Editing a nanobody against the cold shock-like protein CspA

The binder covered a short helix of CspA, the loop that follows it, and a neighbouring strand end and loop bearing a tyrosine. This patch offered a glutamate, several asparagines and backbone groups for hydrogen bonding, with a few nonpolar side chains among them. The target came from the Rickettsiales endosymbiont of Stachyamoeba lipophora.

Target sequence: MLQGKIKWFNYNKGYGFVQPDNGDKDVFVHISALEKAGINVNDGDLVSYELSTQKGRTSAVNLKKLD

Starting nanobody: QVQLVESGGGLVQAGGTLKLSCAASGSISEIFVMAWYRQAPGKQRELVASIYDDGGTLYADSVKGRFTISKDNAENTLYLRMNSLKPEDTAVYYCKANVKIGKRYYAYWGQGTQVTVSS

Here is the predicted structure of the unmutated complex.
Amino acid sequence: MLQGKIKWFNYNKGYGFVQPDNGDKDVFVHISALEKAGINVNDGDLVSYELSTQKGRTSAVNLKKLD
Amino acid sequence: QVQLVESGGGLVQAGGTLKLSCAASGSISEIFVMAWYRQAPGKQRELVASIYDDGGTLYADSVKGRFTISKDNAENTLYLRMNSLKPEDTAVYYCKANVKIGKRYYAYWGQGTQVTVSS
Repeated sequence: MLQGKIKWFNYNKGYGFVQPDNGDKDVFVHISALEKAGINVNDGDLVSYELSTQKGRTSAVNLKKLD
Repeated sequence: QVQLVESGGGLVQAGGTLKLSCAASGSISEIFVMAWYRQAPGKQRELVASIYDDGGTLYADSVKGRFTISKDNAENTLYLRMNSLKPEDTAVYYCKANVKIGKRYYAYWGQGTQVTVSS
């Protein structure tokens, strides 16, 4: 389980990025991951997530909002 | 301030068809995504299908080929046509809309409509 904050997310473009707490580079997140998680996010929201790598592309999945 | 009202649920025999509707009202000018979720007793709520404002769709694997999501933009109404229903489709179905108000994104949920599929 990884933690970070939504750096930005644009619902018109259908993607955004998570800024990891550990200082690693930003992680791509697609709108489908938010939909599968059933959550809505805004810039700066704290989240937990997992990494998924498919065909060399890494993204954030299984997101949950933290509070 | 968006209100979502689902209808069209009920009791149906396995193999049957239902069409769910979700009427959106209020401050609806910036709805980006609408979706159907469902929650069966004792289970977590799961995504059934999403439709994006560009017309793209996403379906859960368990419903692909059987369910069709669509939206009437003039009526601001989301639909879910459910064919070849199975007992495992029994759940409360919820409508969701993602809306931008000002600079922030919000999710609004309907109250749910019960779908019961008997064998």

All structures and outcomes here were computed, with no measured affinity behind them. Residues are numbered sequentially along each chain, not by an antibody scheme.

At the start, binder Y37, L47, S50 and K96 surrounded target E35 on the helix, while binder Y52 and L58 lay against target I31 and S32. Binder F32, in CDR1, met target Y11 and N12, and CDR3 ran along target N40 and N42. Each design was made from, and compared with, the best one so far, called the parent.

Design 1 made the edit F32W, and the predicted effect was negative. The phenylalanine had rested on target Y11 and N12. The tryptophan variant could not be placed reliably, so it is only an inference that its double ring was too bulky there.

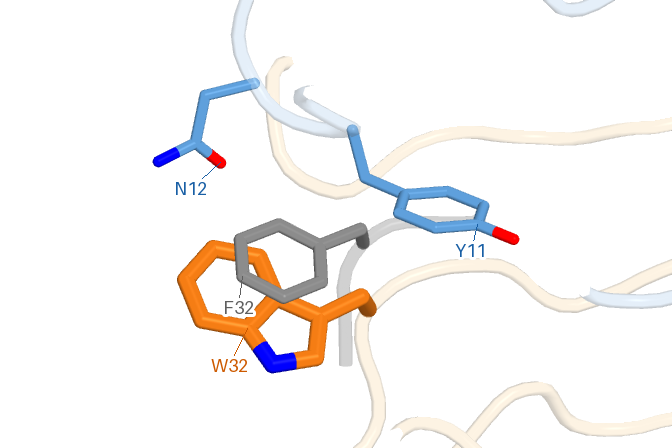
F32W beside target Y11 and N12, with the old side chain gray, the new one orange and target residues blue. Only one of the repeated predictions is pictured each time, with dashes for its possible hydrogen bonds; the description keeps to bonds found in a majority of the models.

Design 2, Y52R+Y105R, had a strongly negative predicted effect. Binder Y52 in CDR2 had covered target I31, and binder Y105 in CDR3 had leaned on target Y11 and N42. No dependable pose emerged. Flexible, charged arginines may have replaced those rings poorly, but their shares could not be separated.

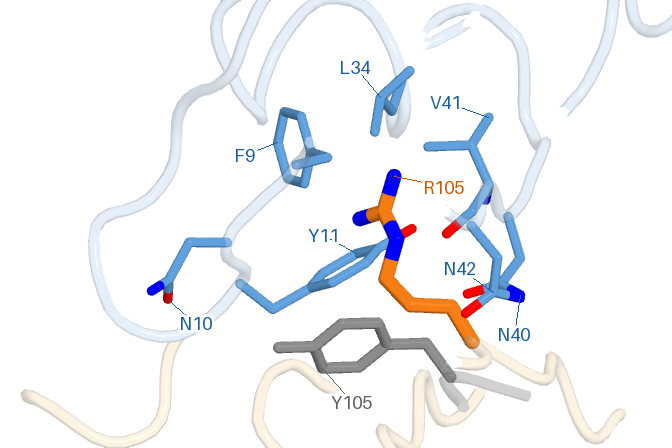
Y105R laid onto the earlier pose, near target Y11, N40 and N42.

For design 3, L58P+Y106V, the predicted effect was also strongly negative. Binder L58 in CDR2 had touched target S32, whereas binder Y106 in CDR3 only grazed target N40. Proline shortens the side chain and restricts the backbone, a plausible cause, though the edits came together and the new pose was uncertain.

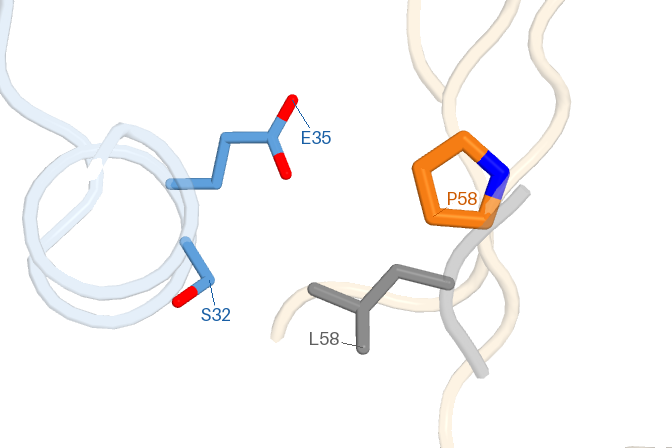
L58P with target S32 and E35.

Design 4 introduced F32Y, with a positive predicted effect. The tyrosine lay against target Y11 and N12 just as the phenylalanine had, so the contacts did not explain the gain. Its hydroxyl may have suited this partly polar loop. This design became the parent.

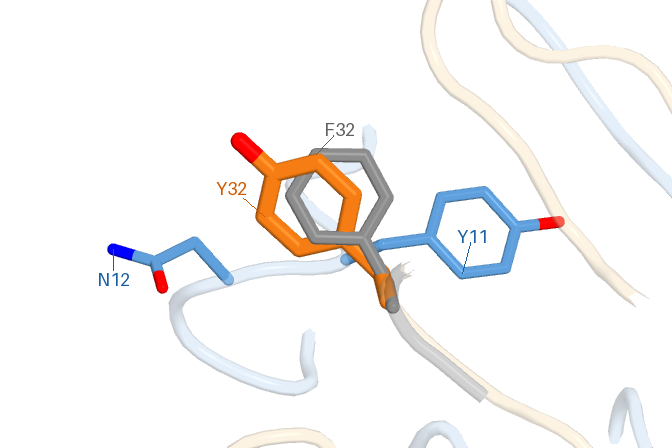
F32Y with target Y11 and N12.

Design 5 combined S50R+Y106N, and the predicted effect was strongly negative. Binder S50 in CDR2 had hydrogen-bonded to target E35, while binder Y106 was marginal. Arginine can pair with glutamate, but here it may have lacked room, and binder K96 already supplied a positive charge. No reliable complex was available to check this.

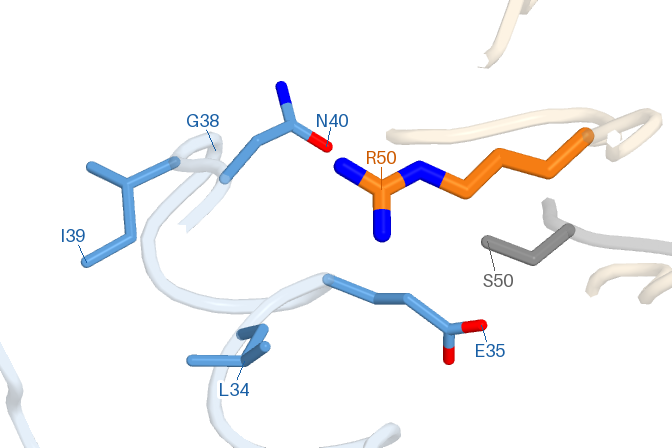
S50R with target E35 and nearby L34, G38, I39 and N40.

In design 6, N98S alone gave a strongly negative predicted effect. This CDR3 asparagine had hydrogen-bonded to target N40 and touched target Y11. Serine is also polar but was probably too short to serve both partners, although the variant's pose remained unsettled.

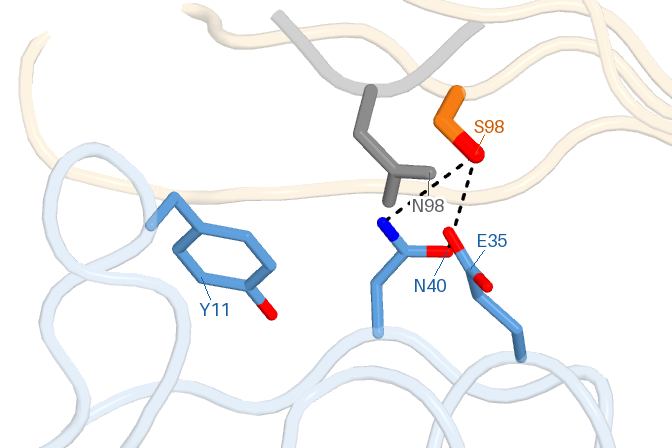
N98S with target Y11, E35 and N40.

The predicted effect of design 7, Y32R+Y106N, was negative. Binder R32 formed a hydrogen bond to target N12 but gave up the ring's packing against target Y11 and N12. Binder N106 skimmed target N40 as the tyrosine had. The new bond may not have repaid the lost packing, though the second edit could also have contributed.

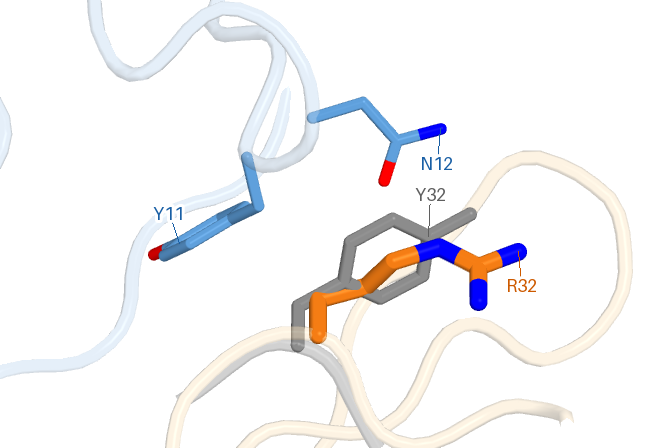
Y32R beside target Y11 and N12.

Design 8 carried R104K, and the predicted effect was about neutral. Lysine at this CDR3 position lay against target N42 as arginine had, suggesting that either long, flexible, positive side chain would serve. The parent kept its arginine.

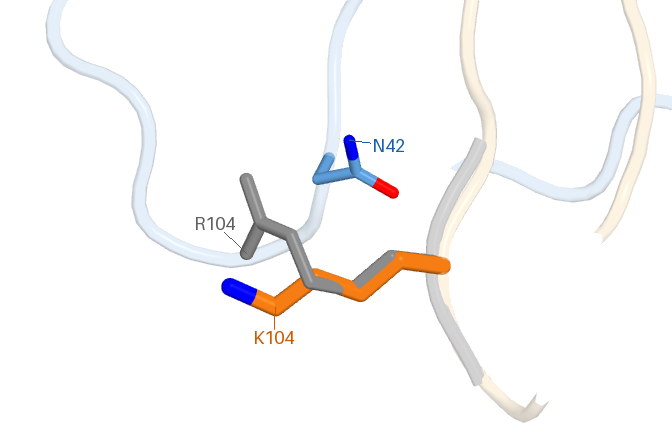
R104K beside target N42.

Design 9 made Y105R by itself, with a strongly negative predicted effect. In the parent, binder Y105 packed against target Y11 and hydrogen-bonded to its backbone, while its own backbone bonded to target N40 and N42. It thus tied two target loops together. The arginine variant had no trustworthy pose, consistent with the ring acting as an anchor.

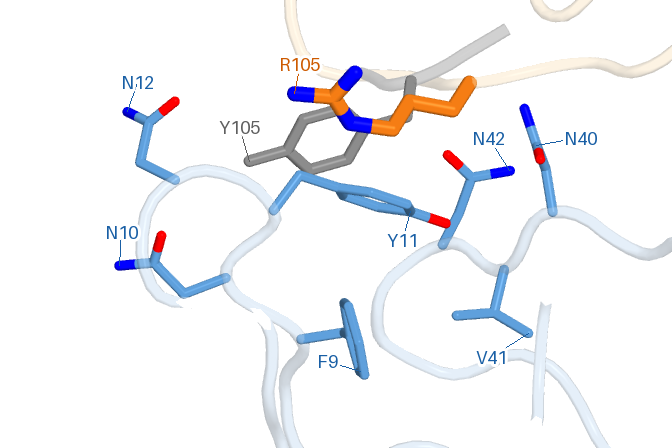
Y105R with target F9 to N12 and N40 to N42.

For design 10, S50A+Y52H, the predicted effect was strongly negative. Alanine removed the hydroxyl that had bonded to target E35, and histidine put a smaller, more polar ring where tyrosine had covered target I31. Either could have loosened the hold on the helix, and the binder could not be positioned with confidence.

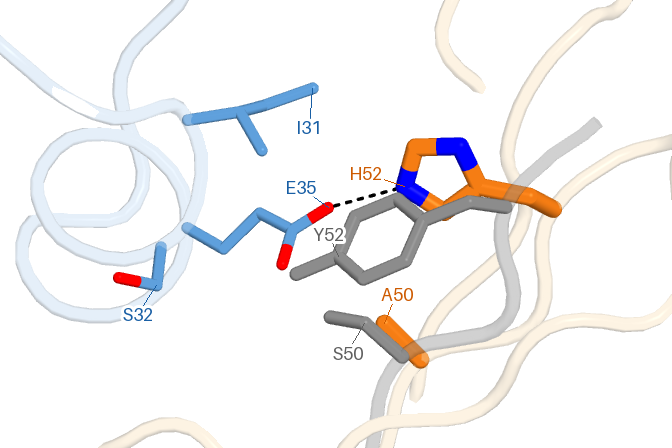
S50A+Y52H with target I31, S32 and E35.

Design 11, L58G, likewise had a strongly negative predicted effect. The leucine had rested on target S32, and without it no clear pose was found. Glycine both removes the side chain and frees the backbone, so lost packing and a looser CDR2 were both plausible causes.

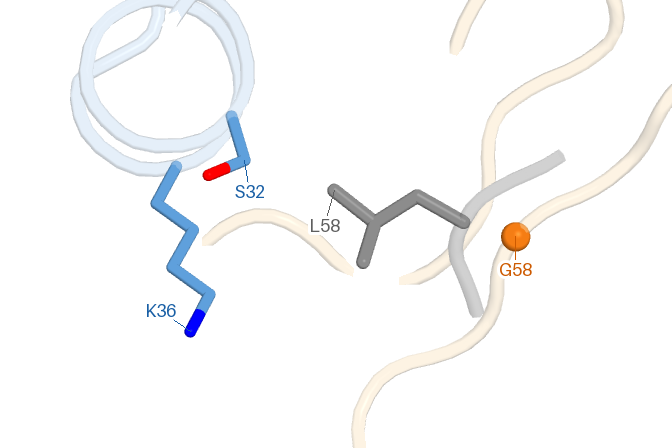
L58G with target S32 and K36.

With R104Y in design 12, the predicted effect was strongly negative. The arginine had lain along target N42, and the variant's placement was uncertain. Since lysine had been tolerated, this position seemed to need flexibility or positive charge, neither of which tyrosine supplies.

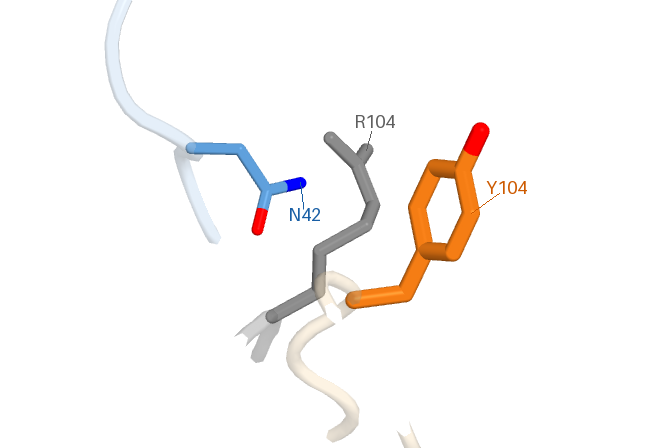
R104Y beside target N42.

Design 13 made Y52F, and the predicted effect was positive. The ring kept its contact with target I31 and also reached target E35, against which binder S50 now packed as well. Dropping the hydroxyl may have let the ring settle better beside the nonpolar isoleucine. This became the parent, carrying F32Y+Y52F.

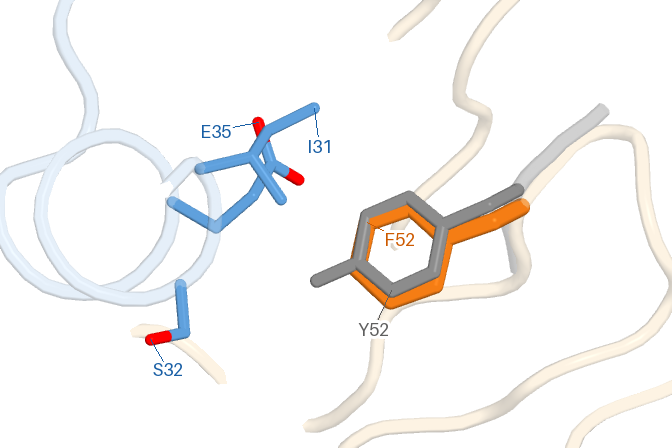
Y52F with target I31, S32 and E35.

The predicted effect of design 14, Y105L, was strongly negative. Leucine is hydrophobic, but it has neither the flat ring that had met target Y11 nor a hydroxyl for that residue's backbone. No convincing pose resulted, suggesting that hydrophobicity alone was not enough here.

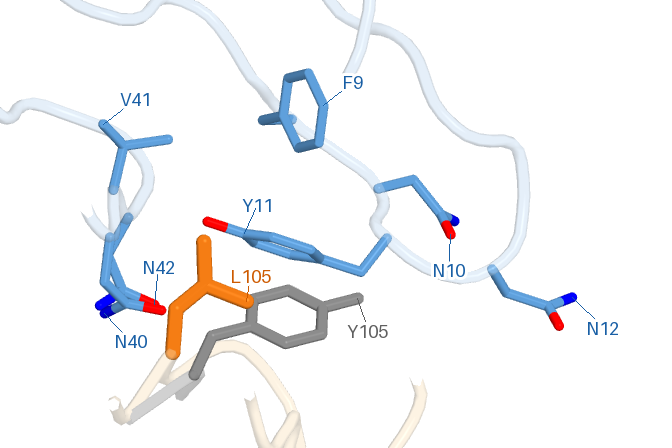
Y105L laid onto the earlier pose, near target Y11, N40 and N42.

Design 15 paired Y32N+A107M and had a positive predicted effect. Binder N32 hydrogen-bonded to target N12 while still packing against target Y11, which arginine had not managed. In CDR3, binder M107 kept alanine's contact with target N40 and extended to the nonpolar target I39. Elsewhere, binder D53 gained a hydrogen bond to target N12 and binder N98 regained contact with target Y11, while binder F52 lost its contact with target E35. Either edit could have supplied the benefit, and both passed into the new parent.

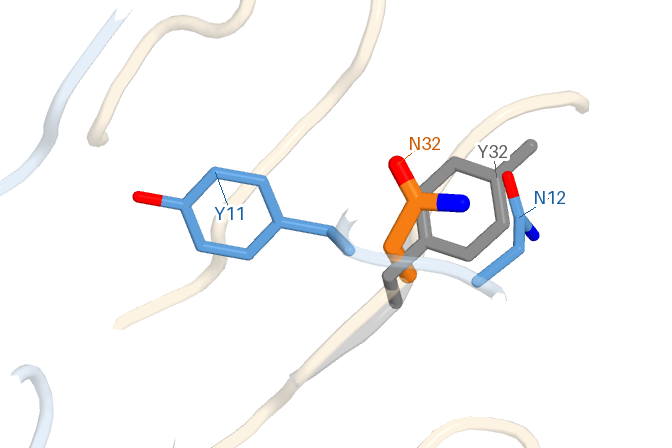
Y32N beside target Y11 and N12.

Design 16 made S50A alone, for a negative predicted effect. Serine had both bonded to and packed against target E35, which alanine scarcely reached. Binder Y37 gained a hydrogen bond to that glutamate and binder F52 touched it again, but binder N32 lost its bond to target N12. The rearrangement apparently did not make up for the missing hydroxyl.

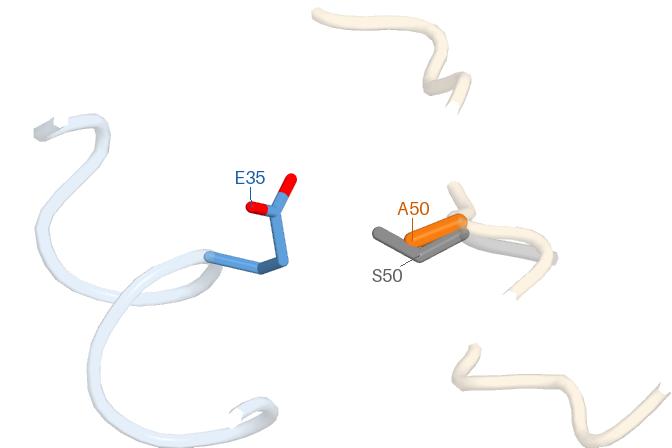
S50A beside target E35.

In design 17, Y105F+Y106I, the predicted effect was negative. Binder F105 kept the packing against target Y11 and the backbone bonds to target N40 and N42, but lost the bond to the backbone of target Y11. Binder I106 remained marginal, and binder N32 lost its bond to target N12. The absent hydroxyl was a likely cause, though it was not isolated.

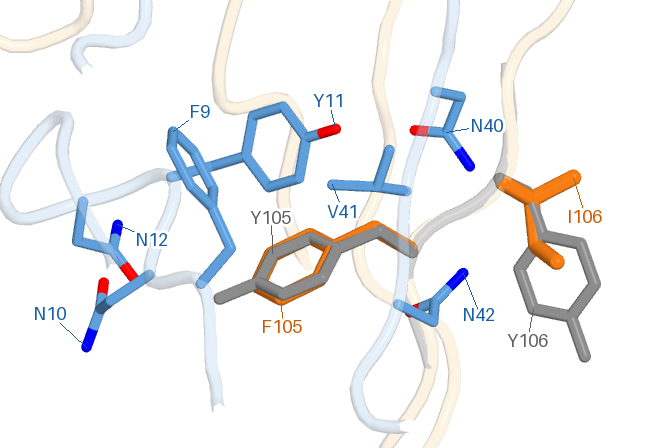
Y105F+Y106I near target Y11, N40 and N42.

Design 18, S50N, produced a strongly negative predicted effect. Asparagine still hydrogen-bonded to target E35, but the interface shifted. Binder Y37 traded its bond to that glutamate's backbone and its contact with target G38 for packing against the glutamate, and binder L47 left target K36. Binder V33 and F52 picked up target Y11 and G14, respectively. The larger side chain seemed to keep its bond by displacing the framework contacts.

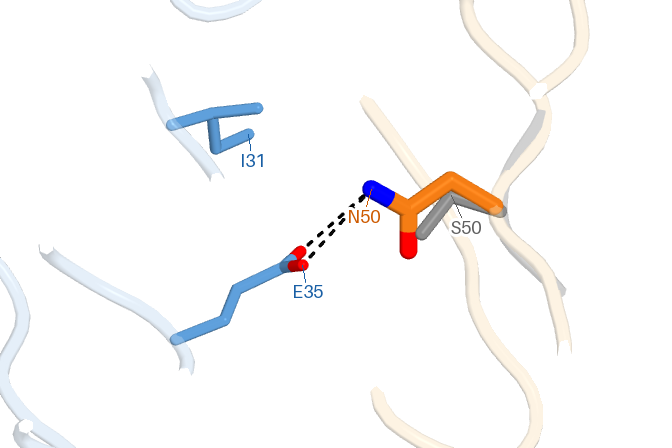
S50N with target I31 and E35, the old binder laid onto the new pose.

Design 19 made Y105R on the current parent, and the predicted effect was strongly negative. Arginine kept the backbone bonds to target N40 and N42 and touched target Y11, but made no bond to that tyrosine's backbone. Binder N32 and D53 both lost their bonds to target N12, and binder L58 lost contact with target K36. Binder Y105 therefore appeared to support contacts well beyond its own.

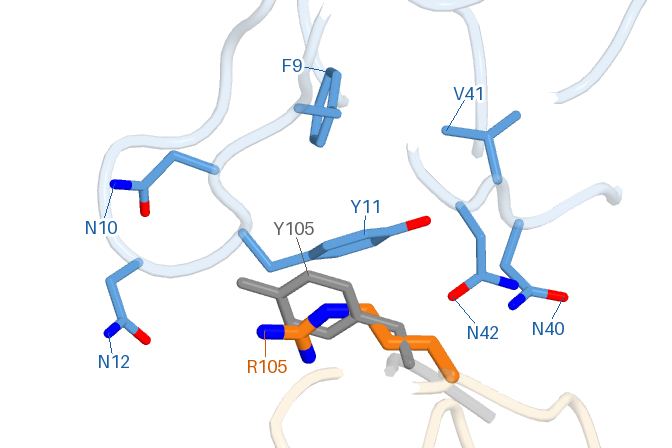
Y105R among target Y11, N12, N40 and N42.

The best design overall was design 15, which differed from the start by F32N+Y52F+A107M. The combined predicted effect was strongly positive, and the interface was modelled with confidence.

Final nanobody: QVQLVESGGGLVQAGGTLKLSCAASGSISEINVMAWYRQAPGKQRELVASIFDDGGTLYADSVKGRFTISKDNAENTLYLRMNSLKPEDTAVYYCKANVKIGKRYYMYWGQGTQVTVSS

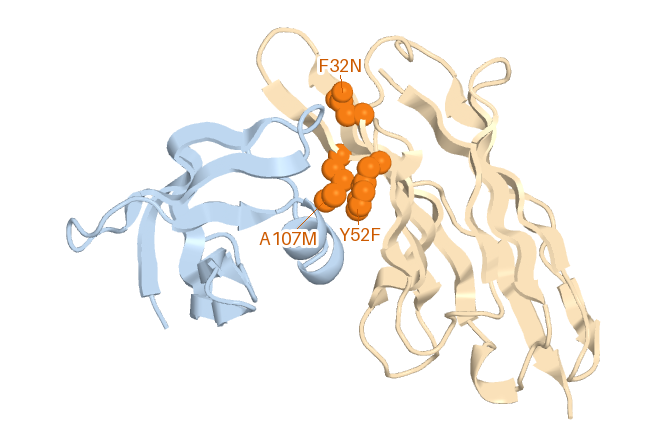
The whole final complex, with the target pale blue, the binder pale orange and side chains that differ from the start as orange spheres.

On the helix, the predictions favored a small hydrogen-bonding serine at binder position 50 facing target E35, and alanine and asparagine both did worse. Binder K96, Y37 and L47 completed that site with a salt bridge, a hydrogen bond and packing, though none was edited. Beside it, nonpolar side chains were favored, with binder F52 on target I31 and binder L58 on target S32 and K36.

Across the loops, the predictions favored binder Y105 and N98 linking target Y11 to the loop around target N40, and arginine or lysine at binder position 104 against target N42. Binder position 32 did best with a neutral polar residue touching both target Y11 and N12, and asparagine there was favored together with binder M107 reaching target I39. On the binder, the predictions argued against tryptophan at 32, larger residues at 50, glycine at 58, serine at 98, tyrosine at 104 and every tested replacement of Y105.